# A nanobody against a flavobacterial FabA/FabZ dehydratase

The surface that the nanobody covered was a patchwork of loops, helices and strands, with hydrophobic side chains lying among exposed backbone groups. It belonged to a beta-hydroxyacyl-(acyl-carrier-protein) dehydratase, FabA/FabZ, from Flavobacteriia, possibly a single domain of that protein.

Target sequence: MLISKENITSIIPQRAPFVMIDSLLDANETGFNTEFKITADNLFLDNGILSESSLIENIAQTCAAGFGYLNSLIEGGEPKLGFIGAVTQVQVIESAKLNDVIETAVQILSTFDTIHLVEGTAKSNGTVLLSCQMKIVLA

Starting nanobody: QVQLVESGGGLVQAGGSLRLSCAASGFTGPPTILAWYRQAPGKEREWVAAIFILIGALKYADSVKGRFTISRDNAKNTVYLQMNSLKPEDTAVYYCYVQTNDVYWGQGTQVTVSA

In silico complex, binder last:
Amino acid sequence: MLISKENITSIIPQRAPFVMIDSLLDANETGFNTEFKITADNLFLDNGILSESSLIENIAQTCAAGFGYLNSLIEGGEPKLGFIGAVTQVQVIESAKLNDVIETAVQILSTFDTIHLVEGTAKSNGTVLLSCQMKIVLA
Amino acid sequence: QVQLVESGGGLVQAGGSLRLSCAASGFTGPPTILAWYRQAPGKEREWVAAIFILIGALKYADSVKGRFTISRDNAKNTVYLQMNSLKPEDTAVYYCYVQTNDVYWGQGTQVTVSA
């Protein structure tokens, strides 16, 4: 675990109730991993079912945490989001529920200058829930 | 430089309506979350309404559902909060919140709802 739930706002700018990740488990030049438990106070729950598309926000925040962490390792670096230029290839497979633990993996597919193409996959208990690609523009 | 300017606050009787505006400028990239918070005297700042731009979702705190509507005008870089059926407990300073590559707050606009 690289960043715990109580410290996650040190590397992402989002604040309650908009935070859609609990902890950053791993981050390196190839990808990022986060964990997130769906609790009853989640904005995207409706009758115990998480809105499927809300996992796009979870993936976006995983990117923010991963790049924010890596930037913090560079001298004088501060946590910053890159800009999201595009979200593409969204595939919804299954819905998440109250008390599910979401394990999200982001893989960096390619990098050109400040632009990163990534693929995000949100899973629960080994089952893929949603995947998509994102273009992240780091400032 | 990033600037958020709220307007539209004021004094209104219970049952009345107000429309808040937040004009945003100076950003170098597109926003992903737009929101309104409020802070009543002696209380913590609390979330009221939000637009999650990446997913096209609007969310509201339970205390304002059915009475408040958040919206945006992309051409004007402006976010709105339409407040209907106002109650004295809606009295607060209302703050604009914009997330891009960072989070930015407005200065606040006072809303006072008299009985």
């Amino acid at each position: 675990m690289l960043i715990s739930k109580e410290n996650i706002t040190s590397i992402i700018p989002q604040r309650a109730p908009f935070v859609m990740i609990d902890s950053l488990l791993d981050a390196n030049e190839t990808g990022f991993n986060t964990e997130f438990k769906i609790t009853a106070d989640n904005l995207f729950l409706d009758n115990g079912i998480l809105s499927e598309s809300s996992l796009i926000e979870n993936i976006a925040q995983t990117c923010a945490a991963g790049f924010g962490y890596l930037n913090s390792l560079i001298e004088g670096g501060e946590p910053k989001l890159g800009f999201i230029g595009a979200v593409t290839q969204v595939q919804v497979i299954e819905s998440a529920k109250l008390n599910d633990v979401i394990e999200t993996a982001v893989q960096i597919l390619s990098t050109f200058d400040t632009i990163h193409l990534v693929e995000g996959t949100a899973k629960s208990n080994g089952t893929v829930l949603l995947s998509c690609q994102m273009k992240i523009v780091l400032a | 430089q990033v600037q958020l300017v709220e307007s539209g606050g004021g004094l209104v009787q219970a049952g009345g309506s107000l429309r808040l505006s937040c004009a945003a400028s100076g950003f170098t990239g597109p926003p992903t979350i737009l929101a309104w918070y409020r802070q009543a005297p002696g209380k913590e700042r609390e979330w009221v309404a939000a637009i999650f731009i990446l997913i096209g979702a609007l969310k509201y705190a339970d205390s304002v559902k059915g009475r408040f509507t958040i919206s945006r005008d992309n051409a004007k870089n402006t976010v709105y909060l339409q407040m209907n059926s106002l109650k004295p407990e809606d009295t607060a300073v209302y703050y604009c919140y914009v997330q891009t590559n960072d989070v930015y707050w407005g200065q606040g606009t006072q809303v006072t709802v008299s009985a």

All structures and binding changes described here were computed, not measured in a laboratory. Numbering ran sequentially along each chain and followed no antibody scheme.

At the start, the target's Phe18 was surrounded by the binder's Ile33, Ala35, Tyr37, Trp47, Ala50, Phe52 and Tyr97. CDR2 covered the target's Leu43 and Phe44, while CDR3 ran past its Pro13, Gln14, Leu81 and Phe83. Each mutant was made from, and compared with, the parent sequence, meaning the best design up to that point.

## CDR3 and the rim around target Phe18

Mutant 1, Val103Leu in CDR3, was predicted to be beneficial. Valine had rested on the target's Pro13, whereas the longer leucine only grazed Pro13 and Arg15. The binder's Gln99 picked up the packing against Pro13. This small rearrangement did not clearly explain the gain, but Leu103 entered the parent sequence.

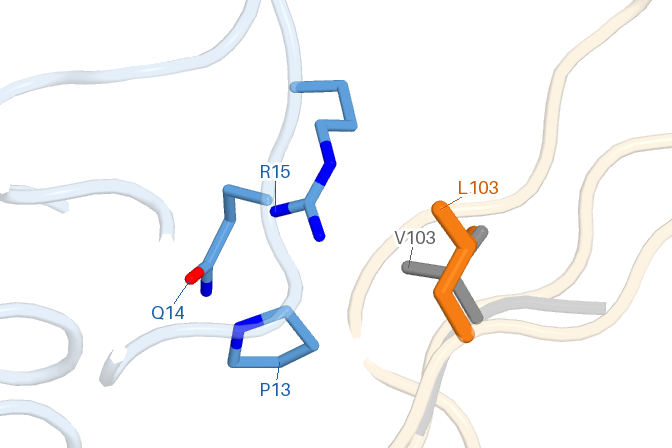
Val103Leu beside target Pro13, Gln14 and Arg15, with the old side chain gray, the new one orange and target residues blue. Throughout, dashed lines are the polar contacts of just the one model drawn; the discussion ignores those that don't recur across predictions.

With Ile33Val + Thr100Gln, mutant 2, computed binding went up. In CDR1, the shorter Val33 still lay against the target's Phe18. In CDR3, Gln100 brushed target Pro13, as threonine had, and also Leu81. The binder's Ala57 met target Phe44 and its Asn101 hydrogen-bonded to the Gly82 backbone, although its Tyr37 lost a bond to the backbone of target Ala16. Neither substitution could be credited separately, and both were carried forward.

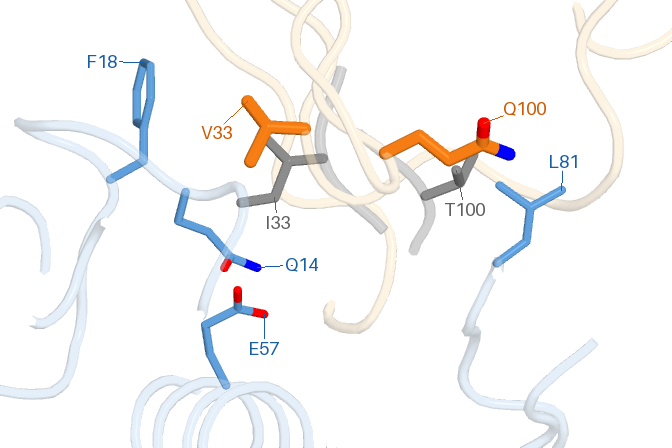
Ile33Val + Thr100Gln with target Gln14, Phe18, Glu57 and Leu81.

Mutant 3 combined Ala35Val + Asn101Phe + Leu103Val and was computed to be strongly unfavorable. Asn101 had sat at the target's Leu81 and Gly82. Phe101 instead reached a hydrophobic pocket lined by target Cys63, Ala64, Gly82, Phe83, Ile84, Ile136 and Leu138, and formed a backbone hydrogen bond to Gln14. Val35 stayed on target Phe18, while Val103 exchanged Arg15 for Pro13 and Gln14. The nanobody shifted, losing contacts with target Glu57, Phe83 and Ile84 through its Phe52, Pro30 and Leu54, respectively. The cause remained unresolved, and the parent was kept.

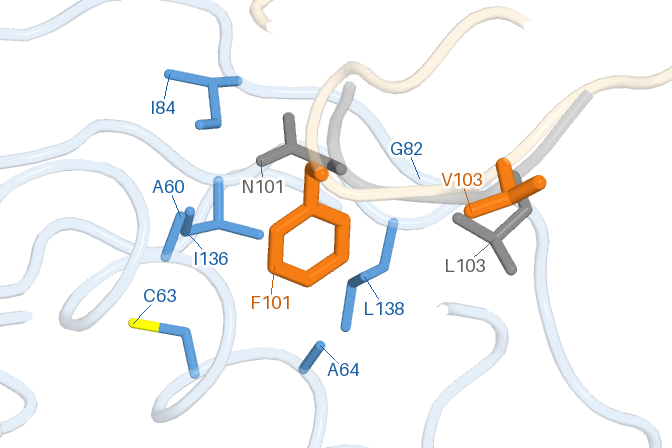
Asn101Phe + Leu103Val near target Ala64, Ile84, Ile136 and Leu138, with the old binder superimposed on the new pose.

## CDR2 over target Leu43 and Phe44

The modelled interface deteriorated sharply in mutant 4, Phe52Leu + Ile55Val + Asn101Phe. Phe101 occupied the same pocket, and the binder again moved. Leu52 retained the target's Phe18, Leu43 and Phe44 but not Glu57. Ile55 had packed against target Phe44, Ser53 and Ile56, whereas valine, one carbon shorter, made only glancing contacts. That loosening was a plausible cost, though not an isolated one.

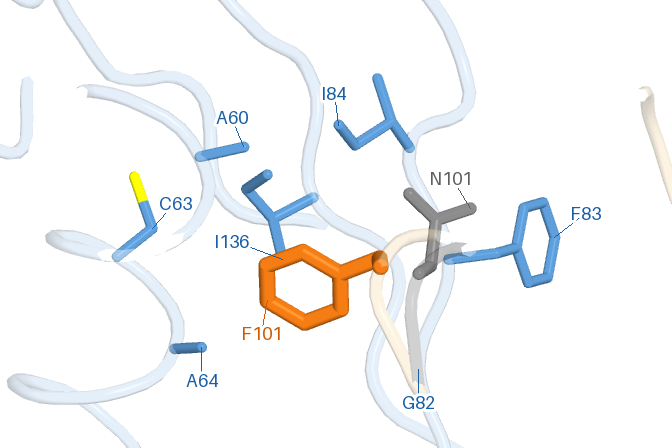
Asn101Phe among target Ala60, Cys63, Ala64, Phe83 and Ile136, with the old binder superimposed on the new pose.

Pro30Gly + Phe52Pro + Asn101Gly, mutant 5, was predicted to be severely damaging. No reliable placement of the binder emerged, so new contacts could not be read. The original side chains had touched target Phe83, the Phe18 patch and Leu81, respectively. Trimming all three, while adding flexible glycines and a backbone-restricting proline, may have disturbed both packing and loop shape.

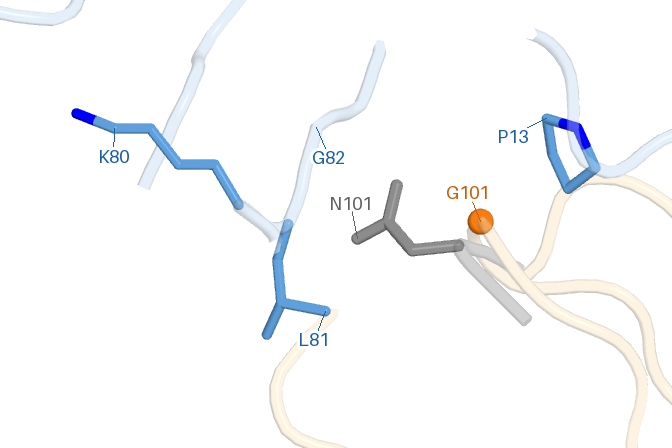
Asn101Gly near target Pro13, Lys80, Leu81 and Gly82, with the mutant superimposed on the earlier design's pose.

Mutant 6 carried Phe52Trp alone, and computed binding went down. Tryptophan touched the same target residues as phenylalanine: Phe18, Leu43, Phe44 and Glu57. Elsewhere, the binder's Lys59 let go of target Leu43, and its Asn101 lost the bond to Gly82. The larger ring apparently unsettled the fit without finding any new partner.

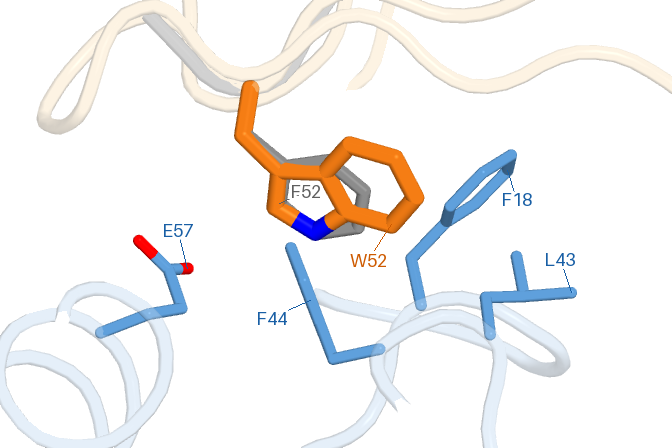
Phe52Trp against target Phe18, Leu43, Phe44 and Glu57.

## The CDR loops between target Gln14 and Phe83

Mutant 7, Gly56Asp + Asn101Phe + Leu103Val, was predicted to be advantageous and became the parent. Position 56 in CDR2 made no consistent contact before or after. Phe101 left the Leu81 edge of the target for the pocket around Ala60, Cys63, Ala64, Phe83, Ile84 and Ile136, again bonding through its backbone to Gln14. Val103 moved from target Arg15 onto Pro13 and Gln14. As the binder shifted, its Thr28 replaced Pro30 on target Phe83, and its Tyr37 regained the Ala16 bond.

Burying an aromatic ring among nonpolar side chains was an attractive explanation, but mutant 3 had done that too. The two differed only at positions 35 and 56, so Val35 was probably costly, Asp56 indirectly helpful, or both.

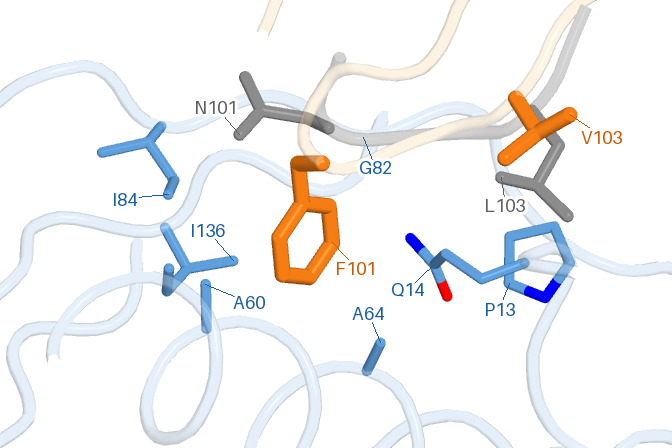
Asn101Phe + Leu103Val with target Pro13, Gln14, Ala64, Ile84 and Ile136, the old binder superimposed on the new pose.

For mutant 8, Thr32Asn + Ala35Val + Asp102Thr, computed binding fell steeply. Asn32 turned a faint contact with target Glu57 into a hydrogen bond. Thr102 gave up the aspartate's packing on target Leu81 and its bond to the Gly82 backbone. Val35 still touched Phe18, but had now appeared in two poor mutants, hinting that a branched side chain crowded this spot.

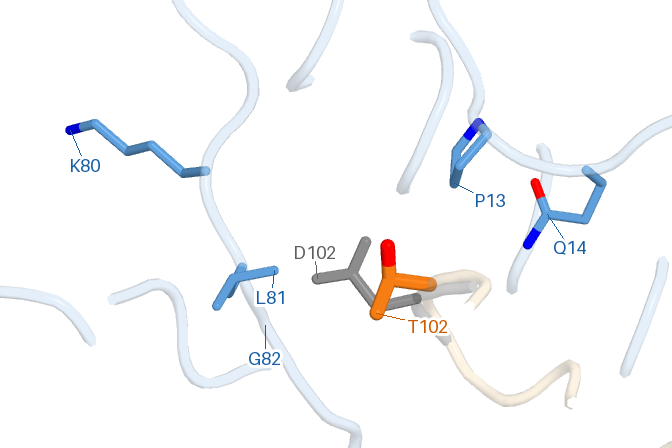
Asp102Thr near target Pro13, Gln14, Lys80, Leu81 and Gly82.

Thr32Val + Phe52Val + Tyr97Arg, mutant 9, was computed to be highly unfavorable. The binder repositioned, and Val32 left target Glu57 for Pro13 and Gln14. Val52 touched target Phe44 and Glu57 but no longer Phe18 or Leu43. Tyr97 had packed on Phe18 and bonded to the target's Arg15 backbone, while arginine merely skimmed the area. Ala35 of the binder also lost Phe18, so uncovering that ring was a likely cause.

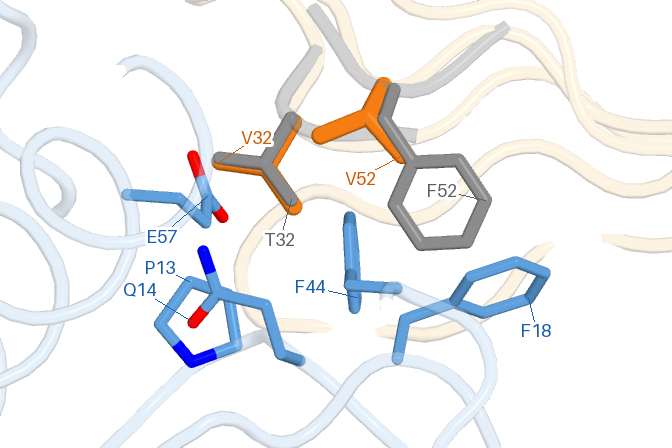
Phe52Val + Thr32Val with target Pro13, Gln14, Phe18, Phe44 and Glu57, the old binder superimposed on the new pose.

The modelled interface improved with mutant 10, Phe52Leu + Asp102Thr + Tyr104Phe. Leucine preserved the packing on target Phe18, Leu43 and Phe44, showing that an aromatic ring was not required, and the binder's Leu54 joined it on Phe44. Thr102 again surrendered the Gly82 bond, and Phe104 lost the tyrosine's slight contact with target Leu81 and Gly82. The binder's Lys59 also lost its bonds to the backbone of target Leu43 and Leu45. The contacts did not readily account for the gain. All three substitutions were retained, which made Leu52 and Thr102 less likely culprits in mutants 4 and 8.

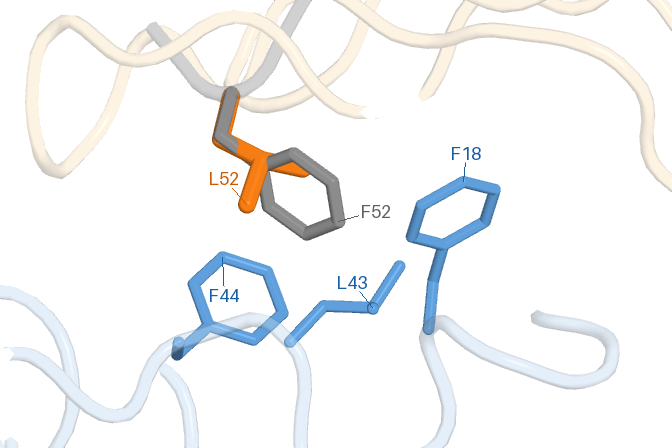
Phe52Leu against target Phe18, Leu43 and Phe44.

## Around target Glu57 and the neighboring hydrophobic surfaces

Mutant 11, Gln99Asn in CDR3, was predicted to be neutral. The shorter amide kept the hydrogen bond to target Glu57 and replaced packing on Gln14 with another hydrogen bond. Either amide seemed to suit this polar spot, and the parent kept Gln99.

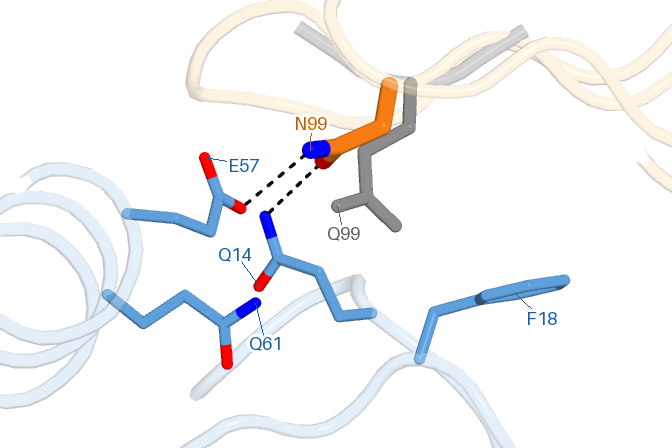
Gln99Asn with target Gln14, Phe18, Glu57 and Gln61.

In mutant 12, Thr32Asn + Leu52Phe + Phe101Ala, computed binding dropped markedly. Asn32 only brushed target Phe44 and Glu57, and Phe52 touched the same residues as leucine. Ala101 kept the backbone bond to target Gln14 but, of the pocket lining, reached only Ile84. The binder's Thr28 and Leu54 lost contacts too. The vacated pocket was the most plausible cause, although the other substitutions could have contributed.

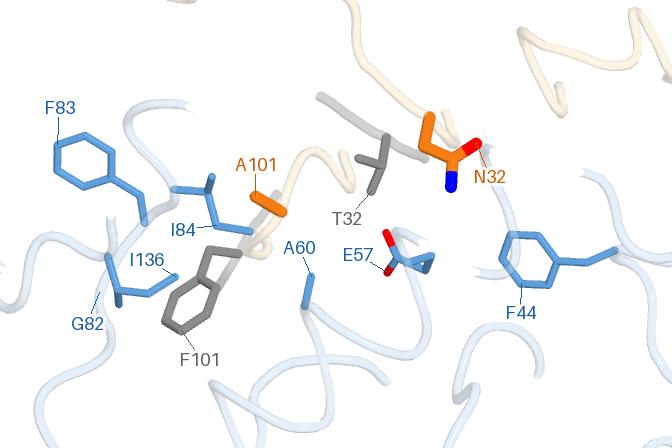
Phe101Ala + Thr32Asn with target Phe44, Glu57, Ala60, Phe83, Ile84 and Ile136.

Lys59Arg in CDR2, mutant 13, was predicted to be tolerated, with essentially no change. Arginine packed on target Leu43 as lysine had, and its guanidinium group offered extra donors, consistent with new bonds to the Leu43 and Leu45 backbone. Such bonds may gain little where they merely replace water. Lys59 stayed.

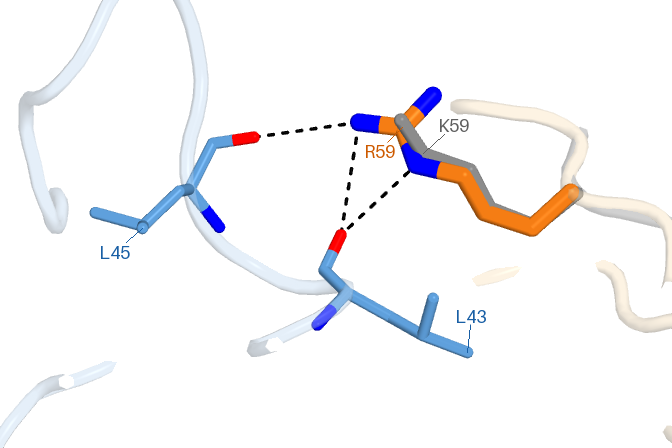
Lys59Arg beside target Leu43 and Leu45.

Mutant 14, Val33Ile + Phe101Leu, was predicted to be strongly deleterious. Ile33 remained on target Phe18, as in the starting design. Leu101 touched target Ala60, Ala64, Gly82 and Phe83 and added a backbone bond to Gly82, yet lost Cys63, Ile84 and Ile136. The binder's Tyr97 also lost its bond to target Arg15. Together with mutant 12, this suggested that the pocket needed the reach of a ring, although neither mutant changed position 101 alone.

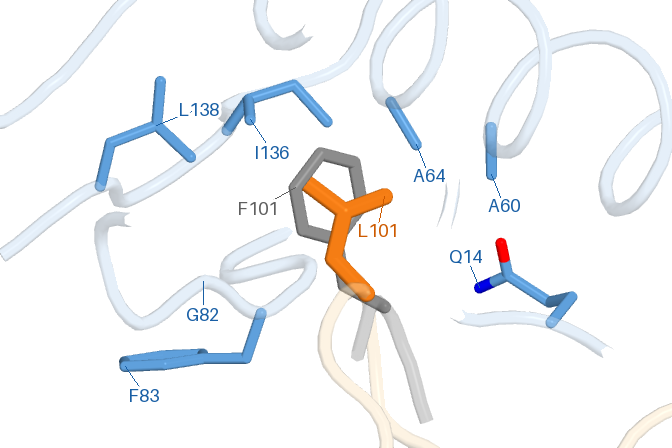
Phe101Leu among target Gln14, Ala60, Ala64, Gly82, Phe83, Ile136 and Leu138.

## The binder's cradle for target Phe18

The modelled interface deteriorated greatly with mutant 15, Ala50Trp in CDR2. Tryptophan still contacted the target's Phe18, but the binder's Ala35 lost that ring, its Tyr37 lost the Ala16 bond and its Thr28 left Phe83. The bulky indole probably took up space that Phe18 needed to settle among the other binder residues.

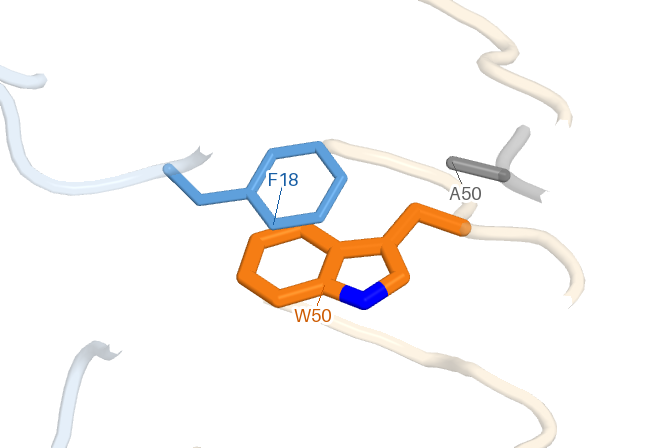
Ala50Trp next to target Phe18.

Mutant 16, Leu52Ser, was computed to be unfavorable. Leucine had bridged target Phe18, Leu43 and Phe44, while serine reached only Phe44. Because this substitution stood alone, it gave good evidence that a small polar side chain served this hydrophobic patch poorly.

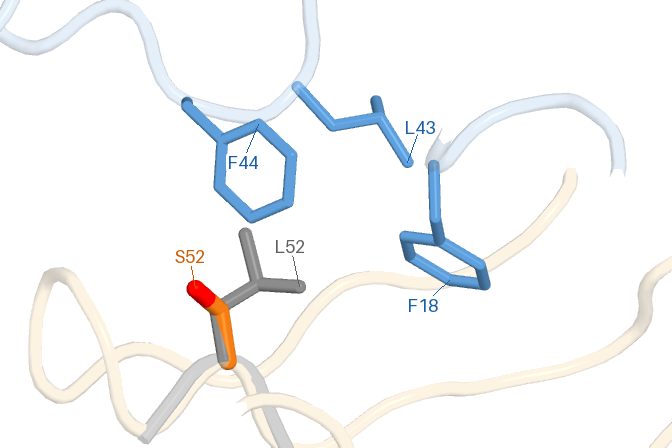
Leu52Ser with target Phe18, Leu43 and Phe44.

Computed binding went down for mutant 17, Leu52Ala + Gln100Gly + Val103Pro. Like serine, Ala52 retained only target Phe44. Gly100 stayed peripheral, and Pro103 preserved the valine's packing on target Pro13 and Gln14. New bonds from the binder's Lys59 and Thr102 to the target backbone did not compensate. The shared loss of Phe18 and Leu43 suggested that size mattered at position 52, beyond simply being nonpolar.

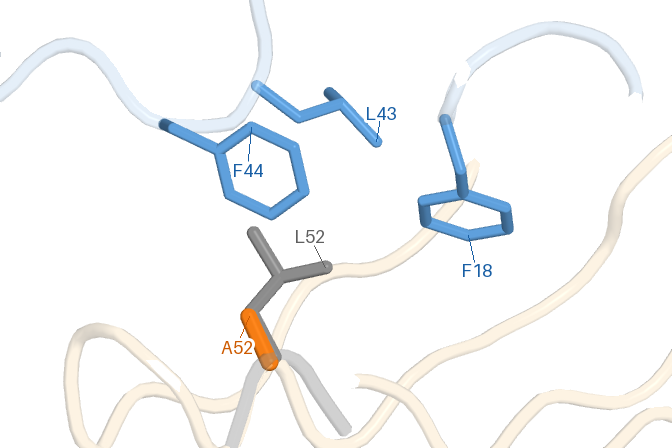
Leu52Ala with target Phe18, Leu43 and Phe44.

## The whole interface

Mutant 10 was the best design overall, with a confidently modelled interface and far better predicted binding than the start. It carried Ile33Val + Phe52Leu + Gly56Asp + Thr100Gln + Asn101Phe + Asp102Thr + Tyr104Phe, position 103 having returned to valine.

Final nanobody: QVQLVESGGGLVQAGGSLRLSCAASGFTGPPTVLAWYRQAPGKEREWVAAILILIDALKYADSVKGRFTISRDNAKNTVYLQMNSLKPEDTAVYYCYVQQFTVFWGQGTQVTVSA

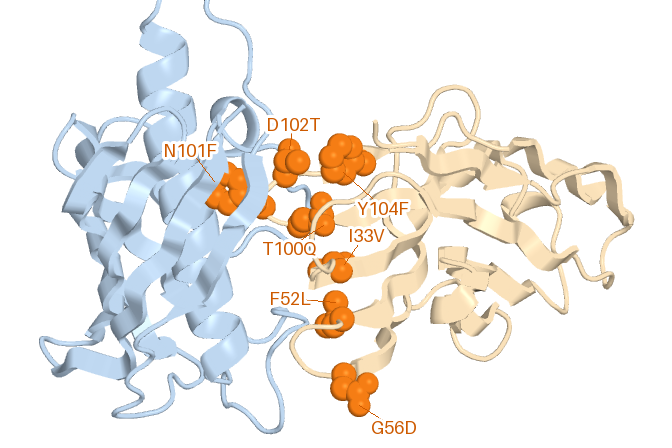
The final complex, with the target pale blue, the binder pale orange and side chains that differed from the start shown as orange spheres.

The predictions favored a binder that covered two hydrophobic features of this target. The first was Phe18 with neighboring Leu43 and Phe44. It was best served by small side chains at binder positions 35 and 50, Val33 alongside, and aromatic walls from Tyr37, Trp47 and Tyr97. Position 52 called for a medium-to-large hydrophobic residue, leucine or phenylalanine, with Leu54 and Ile55 completing the cover of Phe44.

The second was the target's pocket around Cys63, Ala64, Phe83, Ile84 and Ile136, where the predictions favored phenylalanine at binder position 101, provided the rest of the interface also fitted. Between these features, an amide at position 99 suited target Gln14 and Glu57, while position 59 accepted lysine or arginine.

The clearest things to avoid were tryptophan at binder positions 50 and 52 and a very small residue at 52. Evidence from combined substitutions also argued against valine at 35 or 55, arginine at 97, and shrinking Phe101. Extra hydrogen bonds alone brought no predicted gain, and close hydrophobic fit was the better guide.